Design review: nanobody variants against a bacterial HEAT repeat domain-containing protein

The target is a HEAT repeat domain-containing protein from Bacteria.

Target sequence, numbered sequentially: MFRTTSHDSALEKEEVLYRQLGSLDAEQVAVALLELSRGDVNLERAAATCLQYLNDEDRCVRQCAVNSLTVLARRGAPLDLRATIYTLQRISMNGDDLNGSIPDALVVLQGIHLSRERWVQPLQDDYA

Starting nanobody, numbered sequentially: QVQLVESGGGLVQAGGSLRLSCAASGSTSNIEFIGWYRQAPGKQRELVAVISSDGSTGYADSVEGRSTISSDNAKNTVYLQLSSLKPEDTAVYYCNAVKGEDPDGDSYSVYWGQGTQVTVSS

No binding was measured for this document: every structure, contact and effect described here is a computed prediction.

1. The first variant carried two mutations: isoleucine in place of Gly58 in CDR2, and aspartate in place of Tyr108 in CDR3. The calculation strongly disfavored the pair, and the starting design remained the incumbent. Before the change, the binder's Gly58 only grazed the target's Leu114, while Tyr108 lay against the target's Thr70, Arg74 and Val108. The new variant could not be placed reliably on the target, so its contacts cannot be read. Exchanging a large aromatic ring for a small charged group probably cost contact area, but the two mutations were not separated.

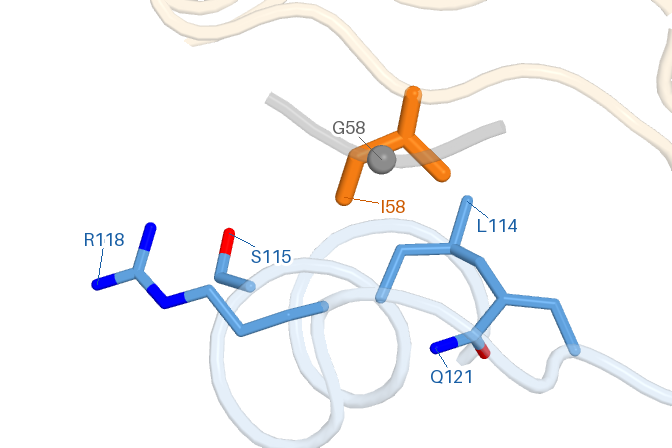
Isoleucine in place of Gly58, with the old side chain in gray, the new one in orange and target residues Leu114, Ser115, Arg118 and Gln121 in blue. These views use one predicted model apiece and draw its polar contacts as dashes; the description keeps to bonds found in a majority of the models.

2. Next came arginine in place of Ser52 in CDR2, together with aspartate in place of Gly100 in CDR3. This variant was favored by the calculation and became the incumbent. Ser52 had no steady partner on the target; Arg52 rested against the target's Ser115, though close to the like-charged Arg116. Gly100 had only brushed the target's Arg74, whereas Asp100 formed a salt bridge with it. Val50 also gained contact with Ser115, and Asp106 with Arg38, while Tyr37 lost Val107. The new pairing of opposite charges at Arg74 is a plausible reason for the gain, but the share owed to each mutation is unknown.

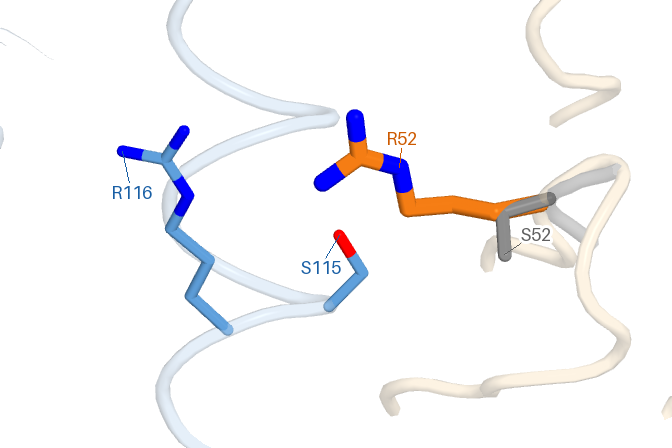
Arginine in place of Ser52, shown with target residues Ser115 and Arg116.

3. Two mutations followed: methionine in place of Tyr59 in CDR2 and tyrosine in place of Asp106 in CDR3. The calculation favored this variant too, and it replaced the incumbent. At position 59 a backbone hydrogen bond to the target's Arg118 gave way to slight contact with Leu114 and Arg118. At position 106, Asp had made a salt bridge with the target's Arg38; Tyr106 instead covered that arginine and used its side chain to hydrogen-bond the arginine's backbone. An aromatic ring can suit the flat, charged end of an arginine, which may have made up for the lost salt bridge. The contacts do not settle which mutation helped.

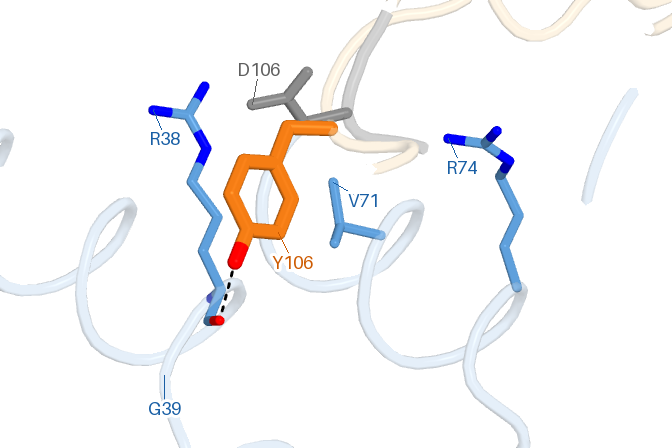
Tyrosine in place of Asp106, shown with target residues Arg38, Gly39, Val71 and Arg74.

4. This variant put arginine in place of Ser56 and aspartate in place of Gly58, both in CDR2. It was strongly disfavored, so the incumbent stayed. Arg56 made no more than glancing contact with the target's Leu114 and Ser115, much as Ser56 had with Ser115. Asp58 pressed against Leu114, and the whole binder shifted. Leu47 lost Leu114, and Val50 lost Gly111 and Ser115; in exchange, Tyr37 and Asn96 reached Val107, and Gln44 reached Met93. A charged group against a greasy leucine is a poor match, which may have contributed, though Arg56 was present as well.

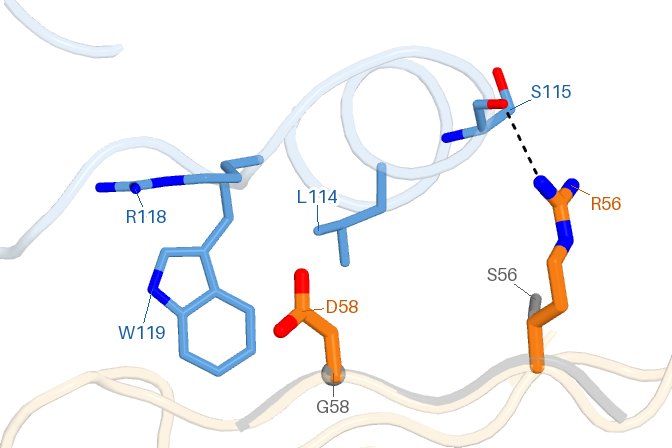
Aspartate in place of Gly58 and arginine in place of Ser56, with the old binder laid onto the new pose, beside target residues Leu114, Ser115, Arg118 and Trp119.

5. A single mutation was examined here, glutamine in place of Thr57 in CDR2. The calculation was indifferent, ranking it level with the incumbent, which was kept. Thr57 had touched the target lightly at Leu114, Ser115, Trp119, Val120 and Gln121; Gln57 did much the same at Leu114, Ser115, Arg118 and Trp119. Elsewhere, Tyr106 lost its side-chain hydrogen bond to the backbone of Arg38. One polar residue replaced another where contact was already loose, which probably explains the small effect.

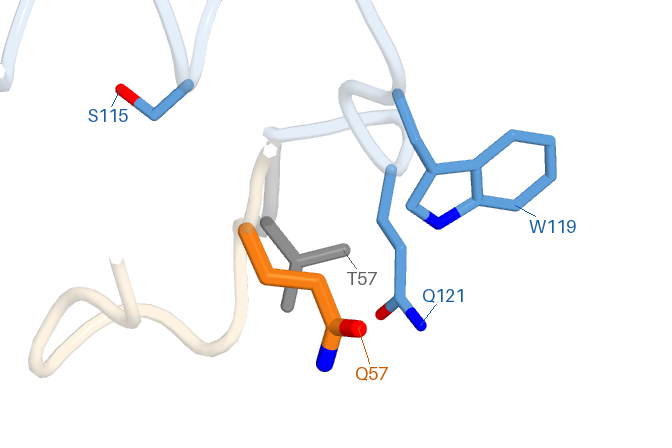
Glutamine in place of Thr57, shown with target residues Ser115, Trp119 and Gln121.

6. Arginine in place of Gly55 in CDR2 was combined with alanine in place of Val98 in CDR3. Strongly disfavored by the calculation, the variant left the incumbent unchanged. Residue 55 only skimmed the target's Pro122 both before and after. Val98 had sat firmly against the target's Val108, but Ala98 made only faint contact with Val107 and Val108. Arg52 gained a hydrogen bond to Ser115, and Tyr106 again lost its bond to the backbone of Arg38, a loss that had proved neutral in the previous variant. The smaller hydrophobic side chain at 98 is the likelier cause, although Arg55 cannot be cleared.

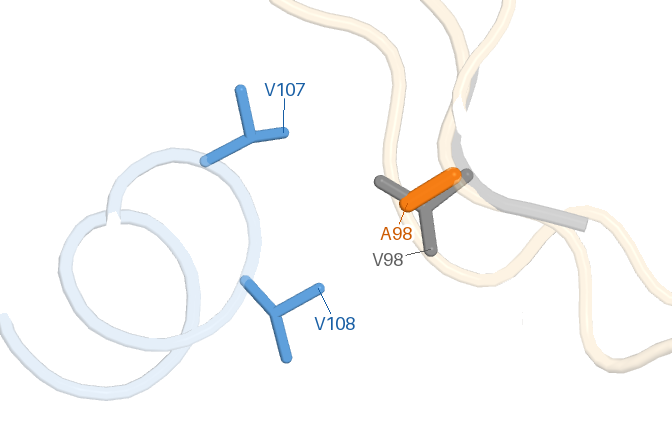
Alanine in place of Val98, shown with target residues Val107 and Val108.

7. Serine in place of Gly58 in CDR2 was tried alone. Even this small mutation was strongly disfavored, and the incumbent stood. Gly58 had touched the target's Leu114, Ser115 and Arg118 only lightly. Ser58 gained local contacts, lying against Leu114 and hydrogen-bonding its backbone through the side chain, yet the binder shifted. Phe33 lost Val108, and Val50 lost Gly111 and Ser115, while Tyr106 picked up Arg75. The likely reason is size: any side chain here may push CDR2 away from its preferred fit.

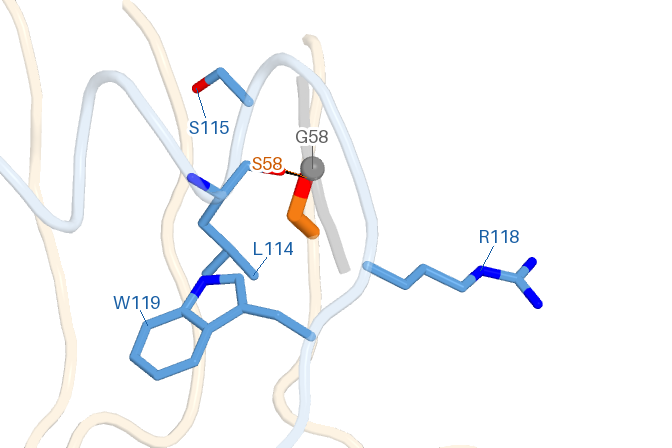
Serine in place of Gly58, shown with target residues Leu114, Ser115, Arg118 and Trp119.

8. Another single mutation followed, leucine in place of Gly105 in CDR3. It was favored by the calculation and became the incumbent. Gly105 had offered only a backbone hydrogen bond to the target's Arg74. Leu105 made its backbone bond to Arg38 instead and laid its side chain against that residue. Neighboring Tyr106 took over the backbone bond to Arg74 and gained contact with Val71 and Arg75, while giving up its side-chain bond to the backbone of Arg38. The added hydrophobic surface, able to cover the carbon chain of an arginine, probably helped.

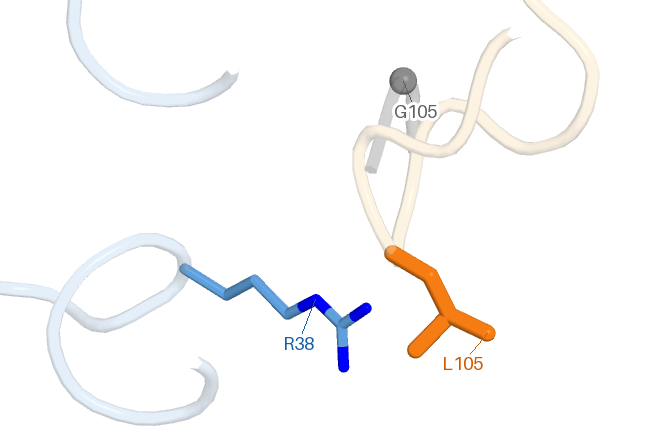
Leucine in place of Gly105, with the old binder laid onto the new pose, beside target residue Arg38.

9. Two CDR3 mutations were paired: tryptophan in place of Asn96 and glutamate in place of Leu105. The pair was strongly disfavored, and the incumbent was retained. Trp96 gained firm contact with the target's Val107, which Asn96 had only grazed. Glu105 lost both the backbone bond to Arg38 and the cover over it, and formed no salt bridge despite its opposite charge. Phe33 moved from Val108 toward Ile112, Tyr37 gained Val107 and Gln44 gained Met93, while Val50 lost Ser115 and Tyr106 its backbone bond to Arg74. Bulk at 96 and lost hydrophobic cover at 105 may both have hurt; the variant cannot divide the blame.

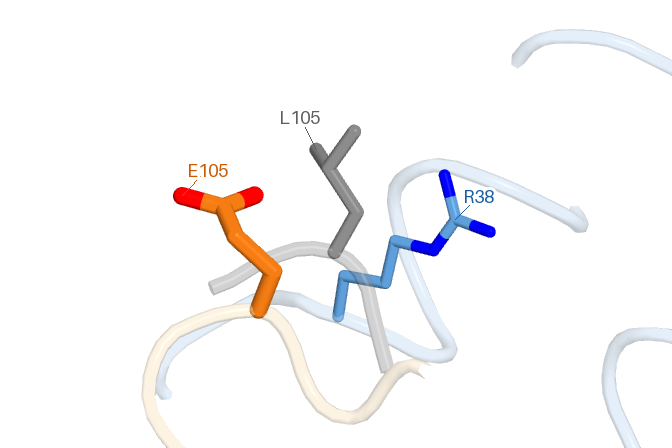
Glutamate in place of Leu105, shown with target residue Arg38.

10. Tyrosine in place of Phe33 in CDR1 was joined by valine in place of Leu105 in CDR3. The calculation strongly disfavored this variant, leaving the incumbent in place. Val105 kept both the backbone bond to the target's Arg38 and the contact with its side chain. Tyr33 still covered Val107, Val108 and Gly111, and added side-chain hydrogen bonds to the backbone of both valines. On paper little was lost, so the contacts do not explain the result. One possibility is the cost of bringing a polar hydroxyl into a hydrophobic patch.

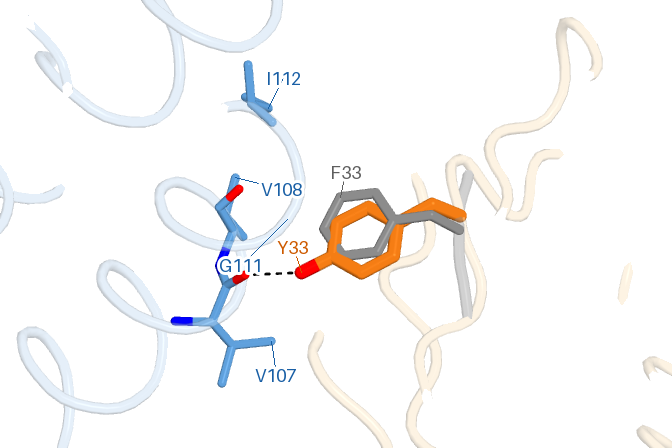
Tyrosine in place of Phe33, shown with target residues Val107, Val108, Gly111 and Ile112.

11. Alanine in place of Gly58 in CDR2 was tested with serine in place of Val98 in CDR3. Again the outcome was strongly disfavored, with no change of incumbent. Ala58 pressed on the target's Leu114, and Ser98 kept only faint contact with Val107 and Val108, where Val98 had held Val108 firmly. The binder shifted: Phe33 lost Val108, Val50 lost Ser115 and Leu105 lost its backbone bond to Arg38, while Tyr37 and Asn96 gained Val107 and Gln44 gained Met93. Added size at 58 and added polarity at 98 are both plausible causes, but they were not separated.

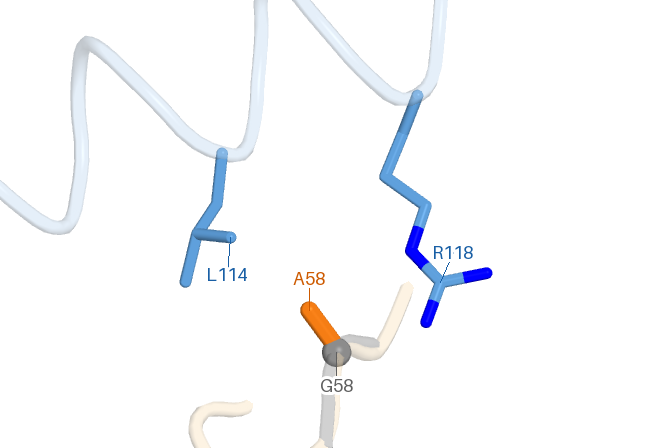
Alanine in place of Gly58, with the old binder laid onto the new pose, beside target residues Leu114 and Arg118.

12. This variant carried histidine in place of Arg52 in CDR2 and threonine in place of Ser107 in CDR3. The calculation rated it neutral, and the incumbent stayed. Arg52 had rested against the target's Ser115; His52 found no steady partner. Thr107 lightly touched Arg38 and Arg74, where Ser107 had touched only Arg74. Contact made by Arg52 may be worth little because the like-charged Arg116 lies close by, although a small gain at 107 could have masked a loss.

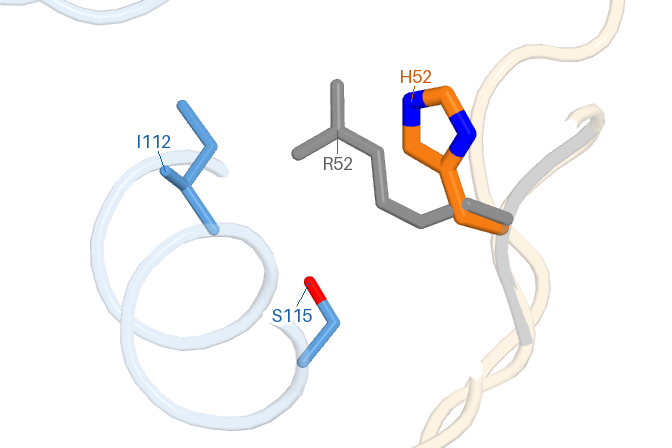
Histidine in place of Arg52, shown with target residues Ile112 and Ser115.

13. Position 107 in CDR3 was then changed alone, with glutamate in place of Ser107. This too was neutral by the calculation, and the incumbent was kept. Ser107 had made slight contact with the target's Arg74; Glu107 made equally slight contact with Arg38 and Arg74. Despite two arginines nearby, no salt bridge formed, which probably explains why the added charge brought no benefit.

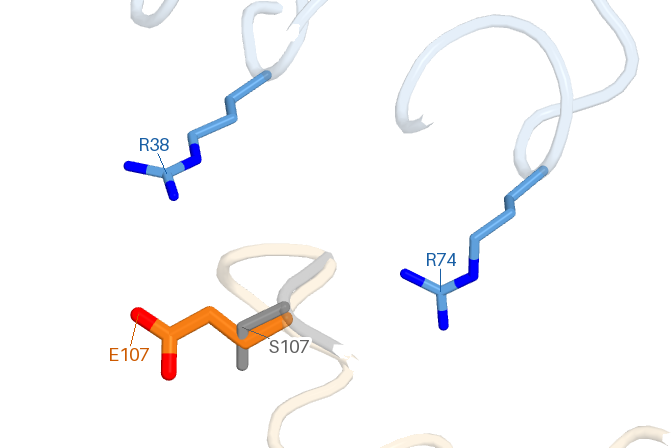
Glutamate in place of Ser107, shown with target residues Arg38 and Arg74.

14. Tyrosine in place of Phe33 in CDR1 returned, this time as the only mutation. The calculation strongly disfavored it, and the incumbent held. Phe33 had covered the target's Val107, Val108 and Gly111. Tyr33 kept firm contact only with Gly111, adding a side-chain hydrogen bond to the backbone of Val107; Tyr106 also lost its cover over Arg38. The hydroxyl is the only difference between the two side chains, so its polarity or extra size was probably poorly tolerated against the valines.

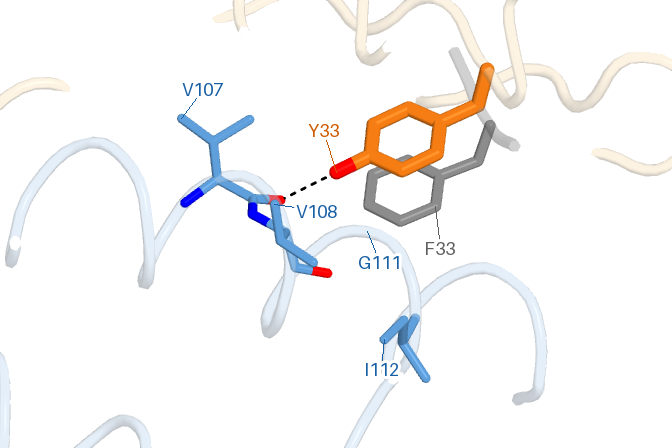
Tyrosine in place of Phe33 as a single mutation, shown with target residues Val107, Val108, Gly111 and Ile112.

15. Tyrosine in place of Val98 was combined with threonine in place of Ser107, both in CDR3. The variant was strongly disfavored, so the incumbent remained. Tyr98 kept contact with the target's Val108 and added both contact and a side-chain hydrogen bond to Arg74. Thr107 still only grazed Arg74. Around them, Glu32 lost its salt bridge with Arg74, Tyr108 lost contact with the same arginine and Val50 lost Ser115, while Tyr106 gained Arg74. The larger Tyr98 probably crowded out existing partners of Arg74, though Thr107 was also present.

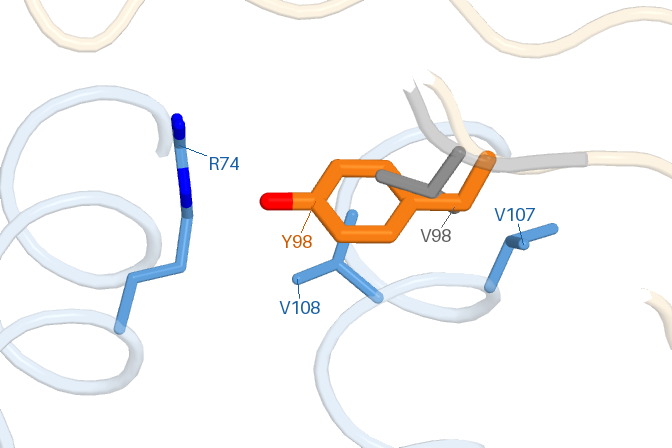
Tyrosine in place of Val98, shown with target residues Arg74, Val107 and Val108.

16. The last variant had glycine in place of Asp54 in CDR2 and isoleucine in place of Leu105 in CDR3. The calculation saw no real difference, and the incumbent was not replaced. Residue 54 had no steady partner on the target before or after. Ile105 reproduced the backbone bond to Arg38 and the contact with its side chain. Leucine and isoleucine are equal in size and similarly hydrophobic, which fits the neutral outcome.

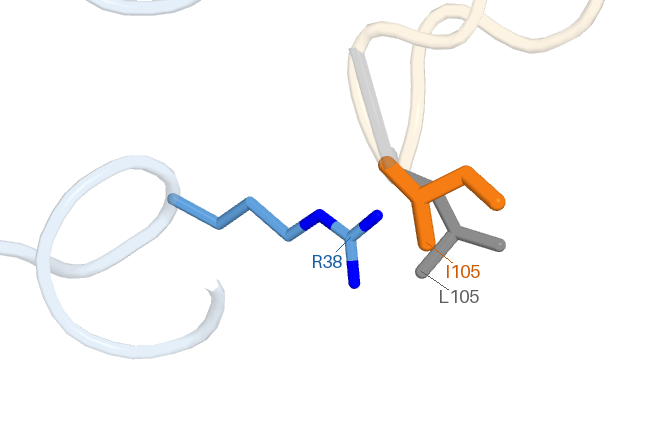
Isoleucine in place of Leu105, shown with target residue Arg38.

The best design overall was therefore the incumbent set by the eighth variant, carrying Arg52, Met59, Asp100, Leu105 and Tyr106. The calculation strongly favored it over the starting nanobody.

Final nanobody: QVQLVESGGGLVQAGGSLRLSCAASGSTSNIEFIGWYRQAPGKQRELVAVIRSDGSTGMADSVEGRSTISSDNAKNTVYLQLSSLKPEDTAVYYCNAVKDEDPDLYSYSVYWGQGTQVTVSS

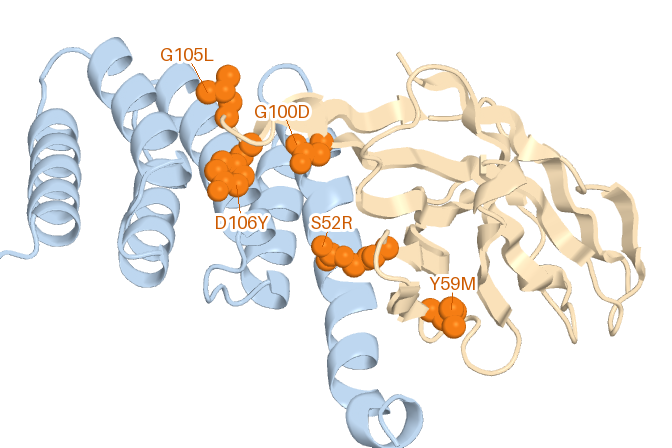
The whole final complex, with the target in pale blue, the binder in pale orange and the side chains that differ from the start as orange spheres.

What this target wants from a binder, as far as the predictions show, is a snug hydrophobic center flanked by well-matched partners for its arginines. At the center, the predictions favor phenylalanine at binder position 33, against the target's Val107, Val108 and Gly111; tyrosine there was strongly disfavored even alone. They also favor valine at 98, against Val108: alanine, serine and tyrosine all fared badly, though each arrived with another mutation. Position 58, facing Leu114, is best left as glycine. Serine failed there by itself, and alanine, aspartate and isoleucine failed in company.

Around the arginines, Glu32 and Asp100 offer Arg74 opposite charge, and Tyr106 spans Arg38, Val71 and Arg75. Position 105 favors a leucine-sized aliphatic side chain over Arg38. Isoleucine appeared equivalent, while the failures with valine and glutamate came alongside other mutations. Tyr108 is probably worth keeping as a broad aromatic contact, but its only replacement was never tested alone. Positions 57 and 107 tolerated change, and 52 and 54 seemed to, leaving them freer for other needs. The main things to avoid are side chains at 58, polarity against the valines, and the assumption that a new hydrogen bond or a nearby opposite charge will by itself improve predicted binding.